# Binder variants against an ABM domain-containing protein

The target is an ABM domain-containing protein from Gammaproteobacteria.

Target sequence: MINLTAQFYAKVGQEEKLHQLLSAMLIPTRNETGCIRYCLFQDQADNRKFLFQEQFSDQAAFDEHCKEAHFISLLENLNGVIEEEPSITFYQSIEV

Starting binder sequence: SRKKAIDKLNRQLNFLRKFAQKNANSKDKYAKETVKKFKKIDKKFLGGSPDIKKELKKLSDKELKEIKKDVDEALDVFKKYLIKVFAPGYNYQ

A model of the two together, with the target as the first chain:
């Protein structure tokens, strides 16, 4: 299991554009064989902040996600839209 | 399908070409290796042609399988660069 969050921060005035670009990832990523969870959230206090919660079946599934046309397209379209580089954090599951 | 594979490779290779142009003088080991791998693909299959899709259409099914493998390897290295930039402090093993 590969568990991660990805945080995006829009430039002022680019919030709707970033919303559109990130929303476009949802259906194509969820159609990937190894995608278990892919959820997008917008911060309620700051509409410039977005968060993906992501889970892939294994390392190979996450590697494939990074090669998909929709992933490549997102990277190309972020220029001039985001305030700073996206922030990715990887997590280990805690089981009880 | 062959058409879907060519379209995906075309998008991936156009991205890698732009990356190689922007990062030609990078000191980052993963960026340098990504550029190196793209240049080998370009020399072997594309001949520096600006129209990557046209060149991909000329390839046999065997050659498409070969270039796909090479592109996958280049994108694996690019992903390491991406994780280094987007997840600073993450120790990628």
């Amino acid at each position: 299991m590969i568990n991660l969050t990805a945080q995006f921060y829009a430039k002022v005035g680019q919030e709707e554009k970033l919303h559109q670009l990130l929303s476009a990832m949802l259906i194509p990523t969820r159609n990937e064989t190894g995608c278990i969870r892919y959820c997008l959230f917008q911060d309620q206090a700051d509409n410039r902040k977005f968060l993906f919660q992501e889970q892939f079946s294994d390392q190979a599934a996450f590697d494939e996600h990074c090669k998909e046309a929709h992933f490549i397209s997102l990277l190309e379209n972020l220029n001039g839209v985001i305030e700073e580089e996206p922030s990715i954090t990887f997590y280990q599951s805690i089981e009880v | 399908s062959r058409k879907k594979a060519i379209d995906k490779l075309n998008r991936q290779l156009n991205f890698l070409r732009k990356f190689a142009q922007k990062n030609a003088n990078s000191k980052d080991k993963y960026a340098k290796e990504t550029v190196k791998k793209f240049k080998k693909i370009d020399k072997k299959f594309l001949g520096g042609s600006p129209d990557i899709k046209k060149e991909l259409k000329k390839l046999s099914d065997k050659e498409l399988k070969e270039i796909k493998k090479d592109v996958d390897e280049a994108l694996d290295v690019f992903k390491k660069y991406l994780i280094k930039v987007f997840a600073p402090g993450y120790n990628y093993q």

All structures and binding effects here are computed predictions, not experimental measurements.

## Trial 1

The binder's Tyr92 lies in a loop and only grazes the target's Gln59 and Asp63. What is the binding outcome of threonine in place of Tyr92?

No meaningful shift is predicted, so the starting design remains the current lead. Threonine makes no lasting contact, while the binder's Lys18 gains a salt bridge to the target's Glu76. The ring was probably contributing little.

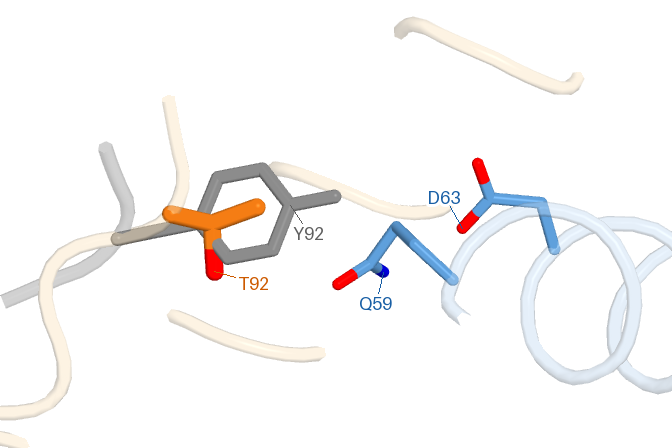
Threonine in place of Tyr92 near the target's Gln59 and Asp63, with the old side chain gray, the new one orange and target residues blue. Only one of the repeated predictions is pictured each time, with dashes for its possible hydrogen bonds; the text follows the consensus of the predictions, so the two can differ.

## Trial 2

Arg11, on the binder's first helix, rests against the target's Ala69. Is phenylalanine in place of Arg11 likely to harm binding?

Yes, it is predicted to be harmful. The ring reaches the target's Ala69, Ile72 and Ser73, and the binder's Lys18 pairs with target Glu76, but the binder's Phe15 loses target Leu75. A rigid ring may make its contacts at its neighbor's expense.

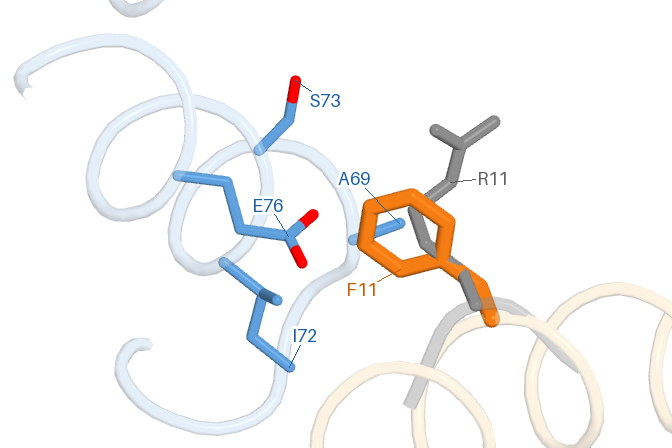
Phenylalanine in place of Arg11, with the target's Ala69, Ile72, Ser73 and Glu76.

## Trial 3

The binder's loop residue Pro88 has no consistent contact with the target. Does lysine in place of Pro88 damage binding?

It does; predicted binding suffers badly. Lysine touches the target's Ser87 and forms a backbone hydrogen bond with its Ile88, but the binder's Phe86 loses target Leu75. Proline restricts the backbone, so it may shape this loop without needing contacts of its own.

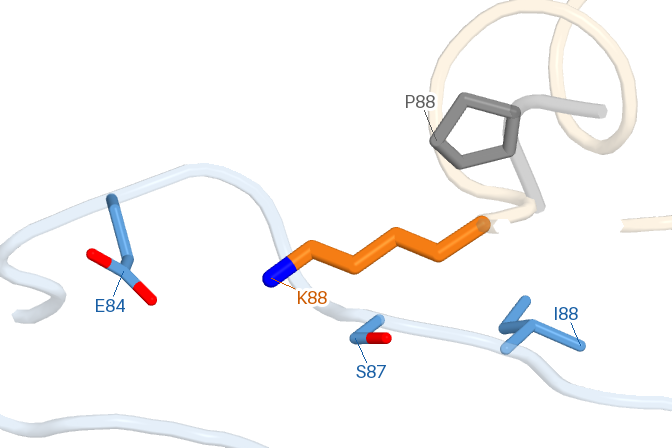
Lysine in place of Pro88 near the target's Ser87 and Ile88, with the old binder overlaid on the new pose.

## Trial 4

What happens to binding with tryptophan in place of Arg11, the binder's first-helix contact with target Ala69?

A large reduction is predicted. Tryptophan merely brushes the target's Ser73 and Glu76, and the binder's Phe15 again loses target Leu75. The bigger ring seems to fit even less well than phenylalanine.

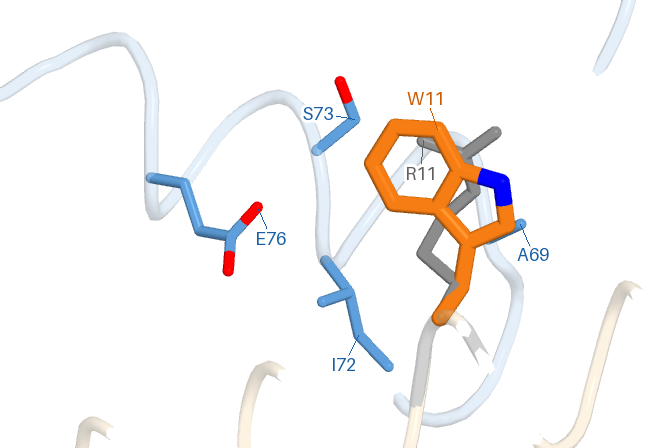
Tryptophan in place of Arg11, with the target's Ala69, Ile72, Ser73 and Glu76.

## Trial 5

The binder's own Leu75, on its fourth helix, lies against the target's Lys67. Is glutamate in place of Leu75 likely to be harmful?

Yes, binding is predicted to be far worse. The variant cannot be placed reliably on the target, so its contacts are unknown. Although glutamate could in principle pair with lysine, leucine probably covers the lysine's hydrocarbon stem, where burying a charge would be costly.

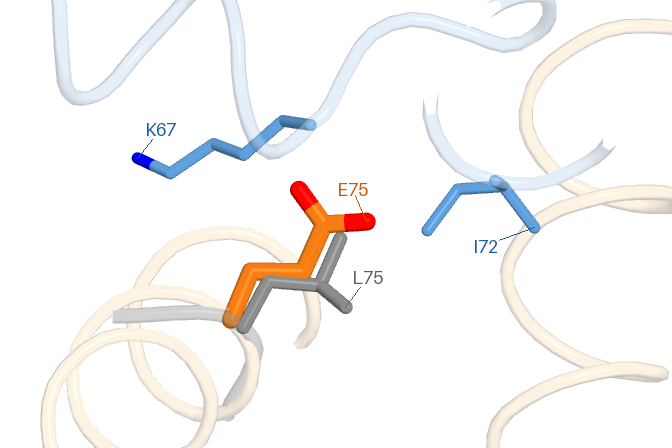
Glutamate in place of the binder's Leu75, overlaid on the earlier design's pose beside the target's Lys67 and Ile72.

## Trial 6

Leu82, on the binder's fourth helix, meets the target's Phe71 and Leu75. Does methionine in place of Leu82 hurt binding?

It doesn't; predicted binding improves, and this variant becomes the current lead. Methionine keeps only the contact with target Phe71. Its flexible, unbranched chain may settle more comfortably there, though the contacts alone do not explain the gain.

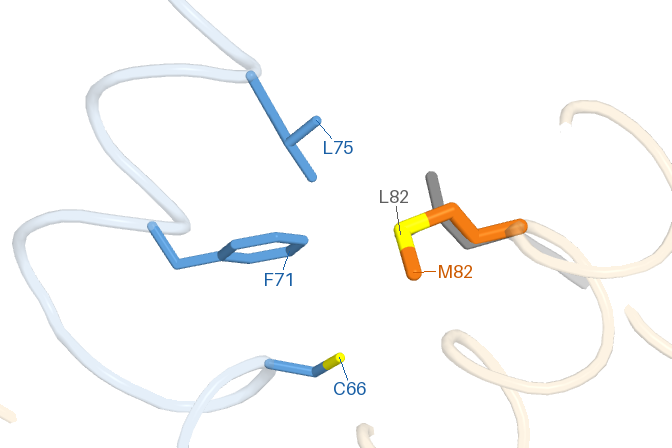
Methionine in place of Leu82, with the target's Cys66, Phe71 and Leu75.

## Trial 7

Phe86 ends the binder's fourth helix, touching the target's Leu75, Glu85, Pro86 and Ile88 and sharing a backbone hydrogen bond with that isoleucine. What comes of methionine in place of Phe86?

Predicted binding hardly moves, and the current lead stays. Methionine gives up target Leu75 and Glu85 but keeps the other contacts and the backbone bond, which appear to be enough.

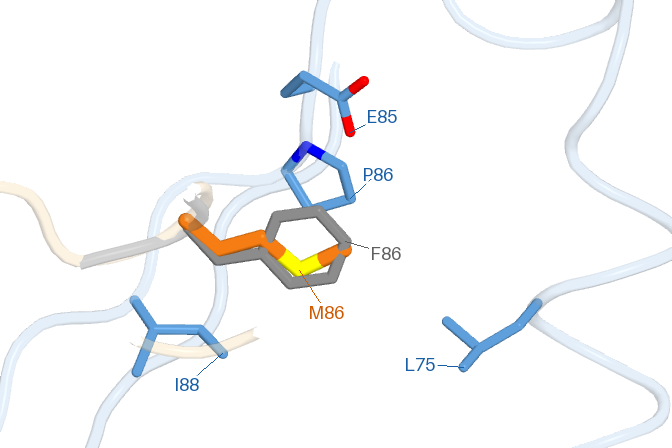
Methionine in place of Phe86, with the target's Leu75, Glu85, Pro86 and Ile88.

## Trial 8

In the current lead, loop residue Tyr92 hydrogen-bonds to the target's Gln59 and Asp63 and leans on its Gln59, Phe62 and Phe90. Is leucine in place of Tyr92 likely to harm binding?

No, it is predicted to be neutral, and it is not kept. Leucine holds none of those contacts steadily, which suggests that they add little despite looking substantial.

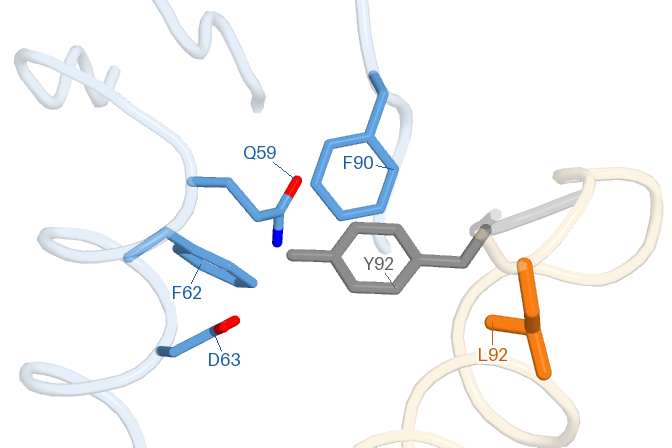
Leucine in place of Tyr92, with the target's Gln59, Phe62, Asp63 and Phe90.

## Trial 9

Does binding suffer with proline in place of Tyr92, the same binder loop residue that reaches the target's Gln59, Phe62, Asp63 and Phe90?

It doesn't; modelled binding is stable, and the current lead is unchanged. Proline finds no regular partner on the target. This spot near the binder's end apparently tolerates even a constrained backbone.

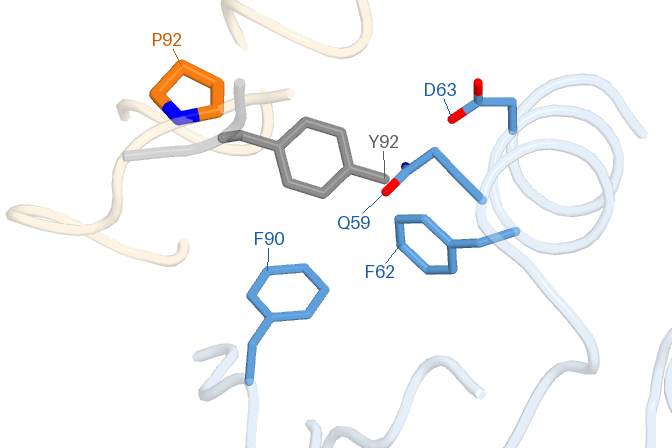
Proline in place of Tyr92, with the target's Gln59, Phe62, Asp63 and Phe90.

## Trial 10

Phe15, on the binder's first helix, spans the target's Ile72, Leu75 and Glu76. What is the outcome of threonine in place of Phe15?

Predicted binding drops steeply. Threonine reaches only target Ile72. The binder's Leu75 now touches that residue too, while its Tyr92 stops resting on target Gln59. A small polar side chain probably leaves much of this hydrophobic patch uncovered.

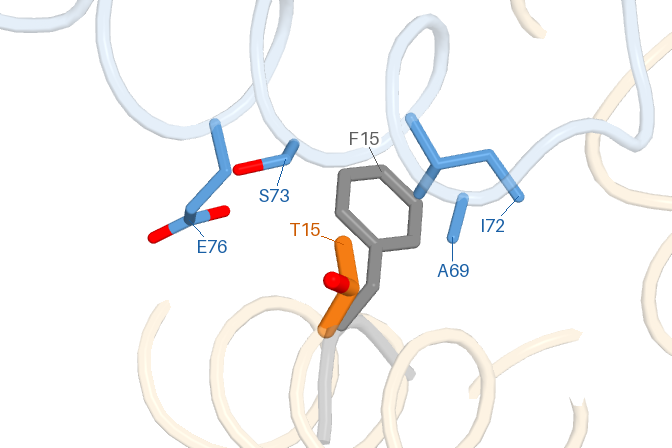
Threonine in place of Phe15 near the target's Ile72 and Glu76, with the old binder overlaid on the new pose.

## Trial 11

Ile83, on the binder's fourth helix, sits against the target's Phe62 and Phe90. Is lysine in place of Ile83 likely to be harmful?

Yes, severe harm is predicted. No dependable bound arrangement emerges, so there are no new contacts to read. The likely problem is a charge forced onto a nonpolar surface that isoleucine suits.

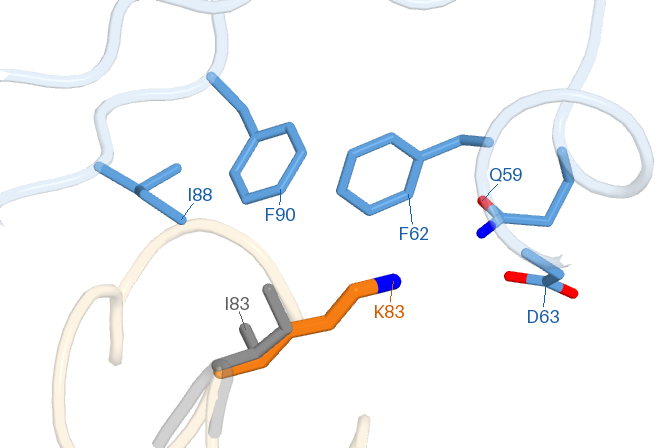
Lysine in place of Ile83, overlaid on the earlier design's pose beside the target's Phe62, Ile88 and Phe90.

## Trial 12

The binder's Phe86 contacts the target's Leu75, Glu85, Pro86 and Ile88 from the fourth helix. Does tryptophan in place of Phe86 damage binding?

It doesn't; predicted binding holds level, and phenylalanine stays. Tryptophan lies against target Leu75, Pro86 and Ile88, keeps the backbone bond and hydrogen-bonds to target Glu85. There seems to be room for it, but the added bond may only replace one to water.

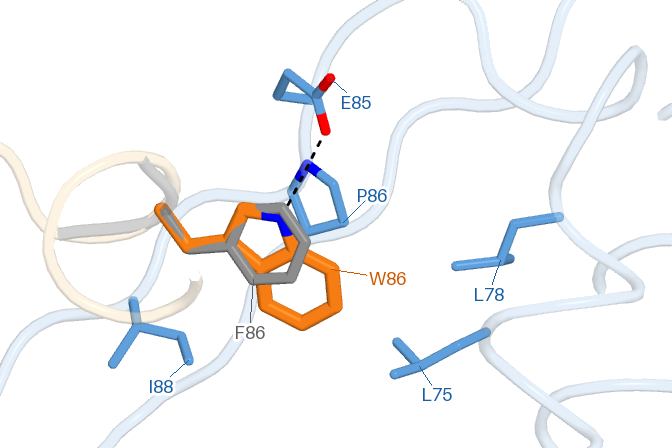
Tryptophan in place of Phe86, with the target's Leu75, Glu85, Pro86 and Ile88.

## Trial 13

Phe78, on the binder's fourth helix, presses on the target's Leu75. How does binding respond to isoleucine in place of Phe78?

It is predicted to fall sharply. Isoleucine has no stable target contact, and the salt bridge from binder Asp76 to target Lys67 disappears. The binder's Ile83 and Phe86 also lose target Phe62 and Leu75, respectively. The ring's reach may help seat the whole helix.

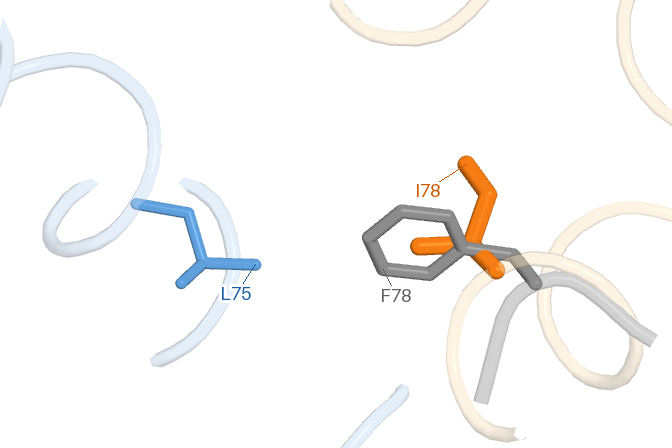
Isoleucine in place of Phe78, with the target's Leu75.

## Trial 14

The binder's first helix still carries Arg11 against the target's Ala69. Is valine in place of Arg11 likely to harm binding?

No, it is predicted to be beneficial, and Val11 joins Met82 in the current lead. Valine touches both Ala69 and Ile72 of the target. Phenylalanine reached these too, so valine's advantage is probably that it covers them without crowding its neighbors.

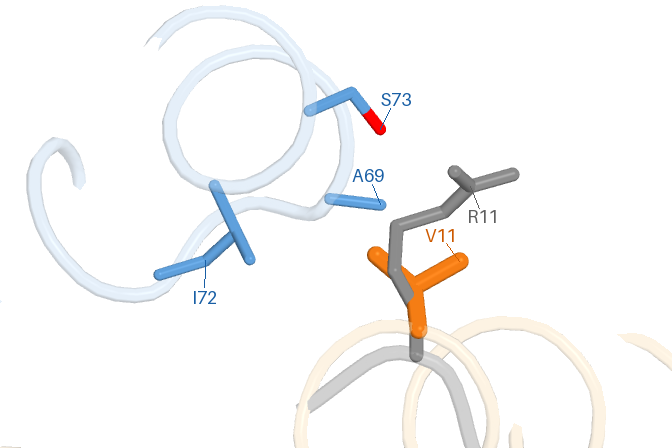
Valine in place of Arg11, with the target's Ala69, Ile72 and Ser73.

## Trial 15

With Val11 present, the binder's Phe86 still meets the target's Leu75, Glu85, Pro86 and Ile88. Does methionine in place of Phe86 damage binding in this setting?

It doesn't; computed binding is about the same, and the swap is left out. Methionine again keeps target Pro86 and Ile88 along with the backbone bond, suggesting that a ring is optional here.

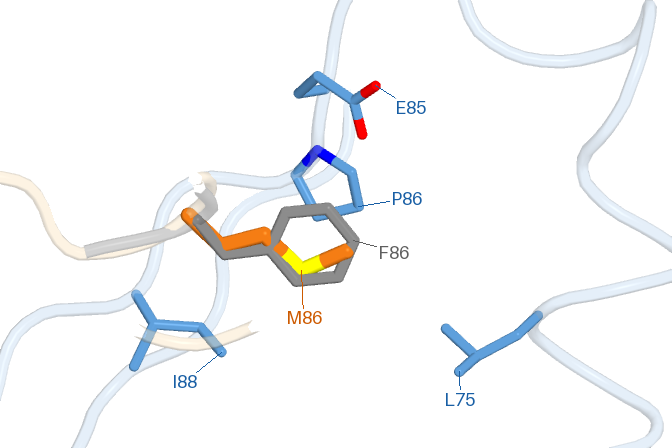
Methionine in place of Phe86, beside the target's Leu75, Glu85, Pro86 and Ile88.

## Trial 16

The binder's loop residue Tyr92 now rests on the target's Gln59 and hydrogen-bonds to it and to target Asp63. What is the outcome of histidine in place of Tyr92?

No real change is predicted, so tyrosine remains. Histidine touches target Gln59 without either hydrogen bond, another sign that those bonds matter little.

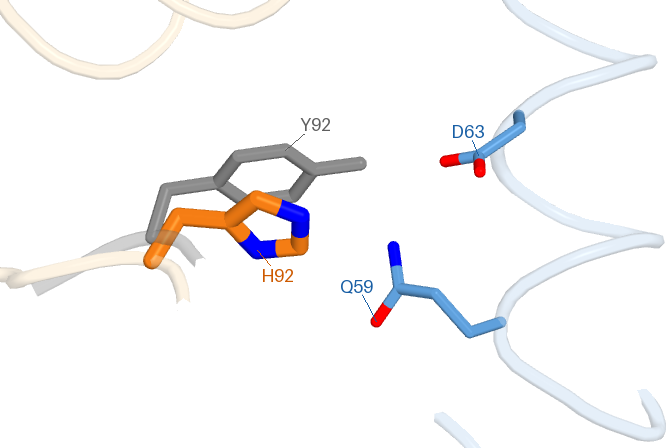
Histidine in place of Tyr92, with the target's Gln59 and Asp63.

## Trial 17

Val11, on the binder's first helix, covers the target's Ala69 and Ile72. Is tryptophan in place of Val11 likely to be harmful?

Yes, a large loss of binding is expected. Tryptophan retains only target Ala69, and the binder's Phe86 loses target Leu75. As with the earlier rings here, rigid bulk seems to disturb packing elsewhere.

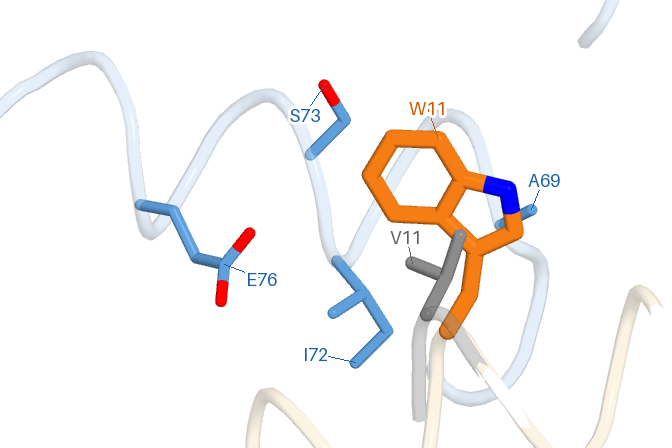
Tryptophan in place of Val11, with the target's Ala69, Ile72, Ser73 and Glu76.

## Trial 18

Lys79, on the binder's fourth helix, lies along the target's Asp63 and Cys66 and forms a salt bridge with the aspartate. Does isoleucine in place of Lys79 damage binding?

It doesn't; predicted binding improves, and the swap enters the current lead. Isoleucine contacts the target's Asp63, Cys66 and Lys67, and the binder's Met82 now reaches target Cys66 too. Closer nonpolar packing plausibly outweighs the lost salt bridge.

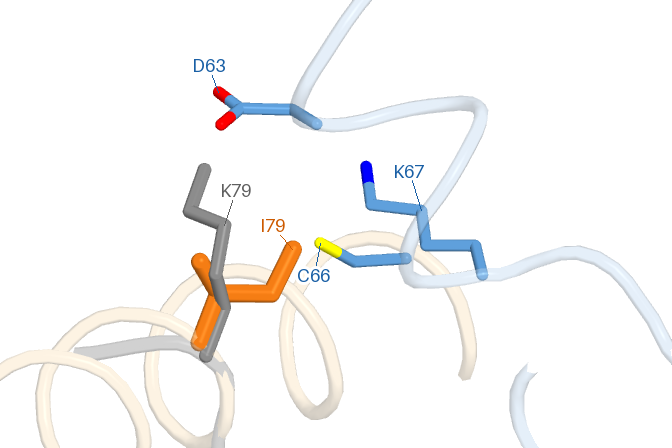
Isoleucine in place of Lys79, with the target's Asp63, Cys66 and Lys67.

## Trial 19

Ala87, in the loop after the binder's fourth helix, nestles against the target's Ile88 and Phe90. What is the binding outcome of proline in place of Ala87?

A reduction is predicted, so alanine stays. Proline trades that packing for backbone hydrogen bonds to target Ser87 and Ile88, and binder Gly89 gains one to target Thr89. However, binder Phe86 loses its backbone bond to target Ile88, and binder Phe15 and Tyr92 no longer rest on target Leu75 and Gln59, respectively. Proline probably shifts the loop along the target's strand.

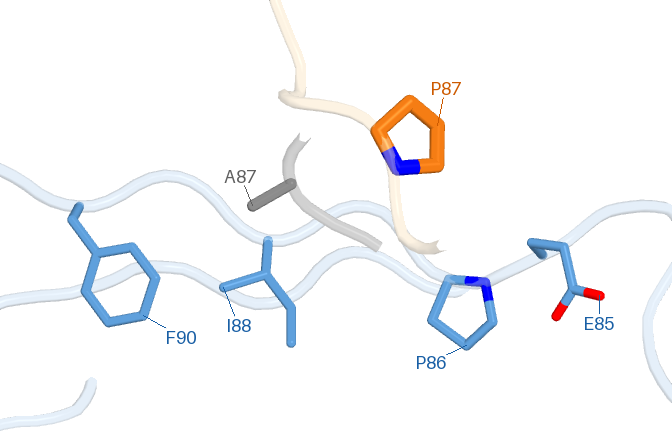
Proline in place of Ala87, with the target's Glu85, Pro86, Ile88 and Phe90.

## What does this target want from a binder?

The best design carries valine in place of Arg11, isoleucine in place of Lys79 and methionine in place of Leu82. It is predicted to bind far better than the start, with a confidently modelled interface.

Final binder sequence: SRKKAIDKLNVQLNFLRKFAQKNANSKDKYAKETVKKFKKIDKKFLGGSPDIKKELKKLSDKELKEIKKDVDEALDVFIKYMIKVFAPGYNYQ

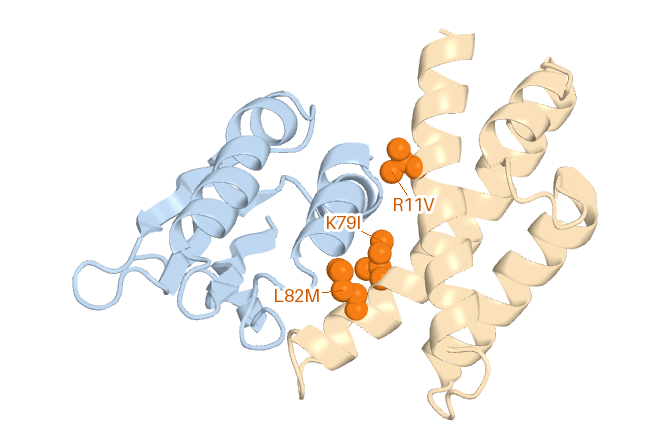
The whole final complex, with the target pale blue, the binder pale orange and side chains that differ from the start as orange spheres.

The predictions favor a hydrophobic binder face. Phe15 and Phe78 supply rings against the target's Leu75, while the binder's Leu75 and Ile83 supply nonpolar chains against target Lys67 and the target's Phe62 and Phe90, respectively. Around them, the favored choices are compact valine at binder position 11, branched isoleucine at 79 and flexible methionine at 82.

Binder position 86 accepts phenylalanine, methionine or tryptophan, each keeping the backbone bond to target Ile88. Alanine and proline are preferred at binder positions 87 and 88, while 92 tolerates every replacement tried.

On the binder, the predictions argue against rings at 11, glutamate at 75, lysine at 83 or 88, proline at 87, and shrinking the side chains at 15 or 78.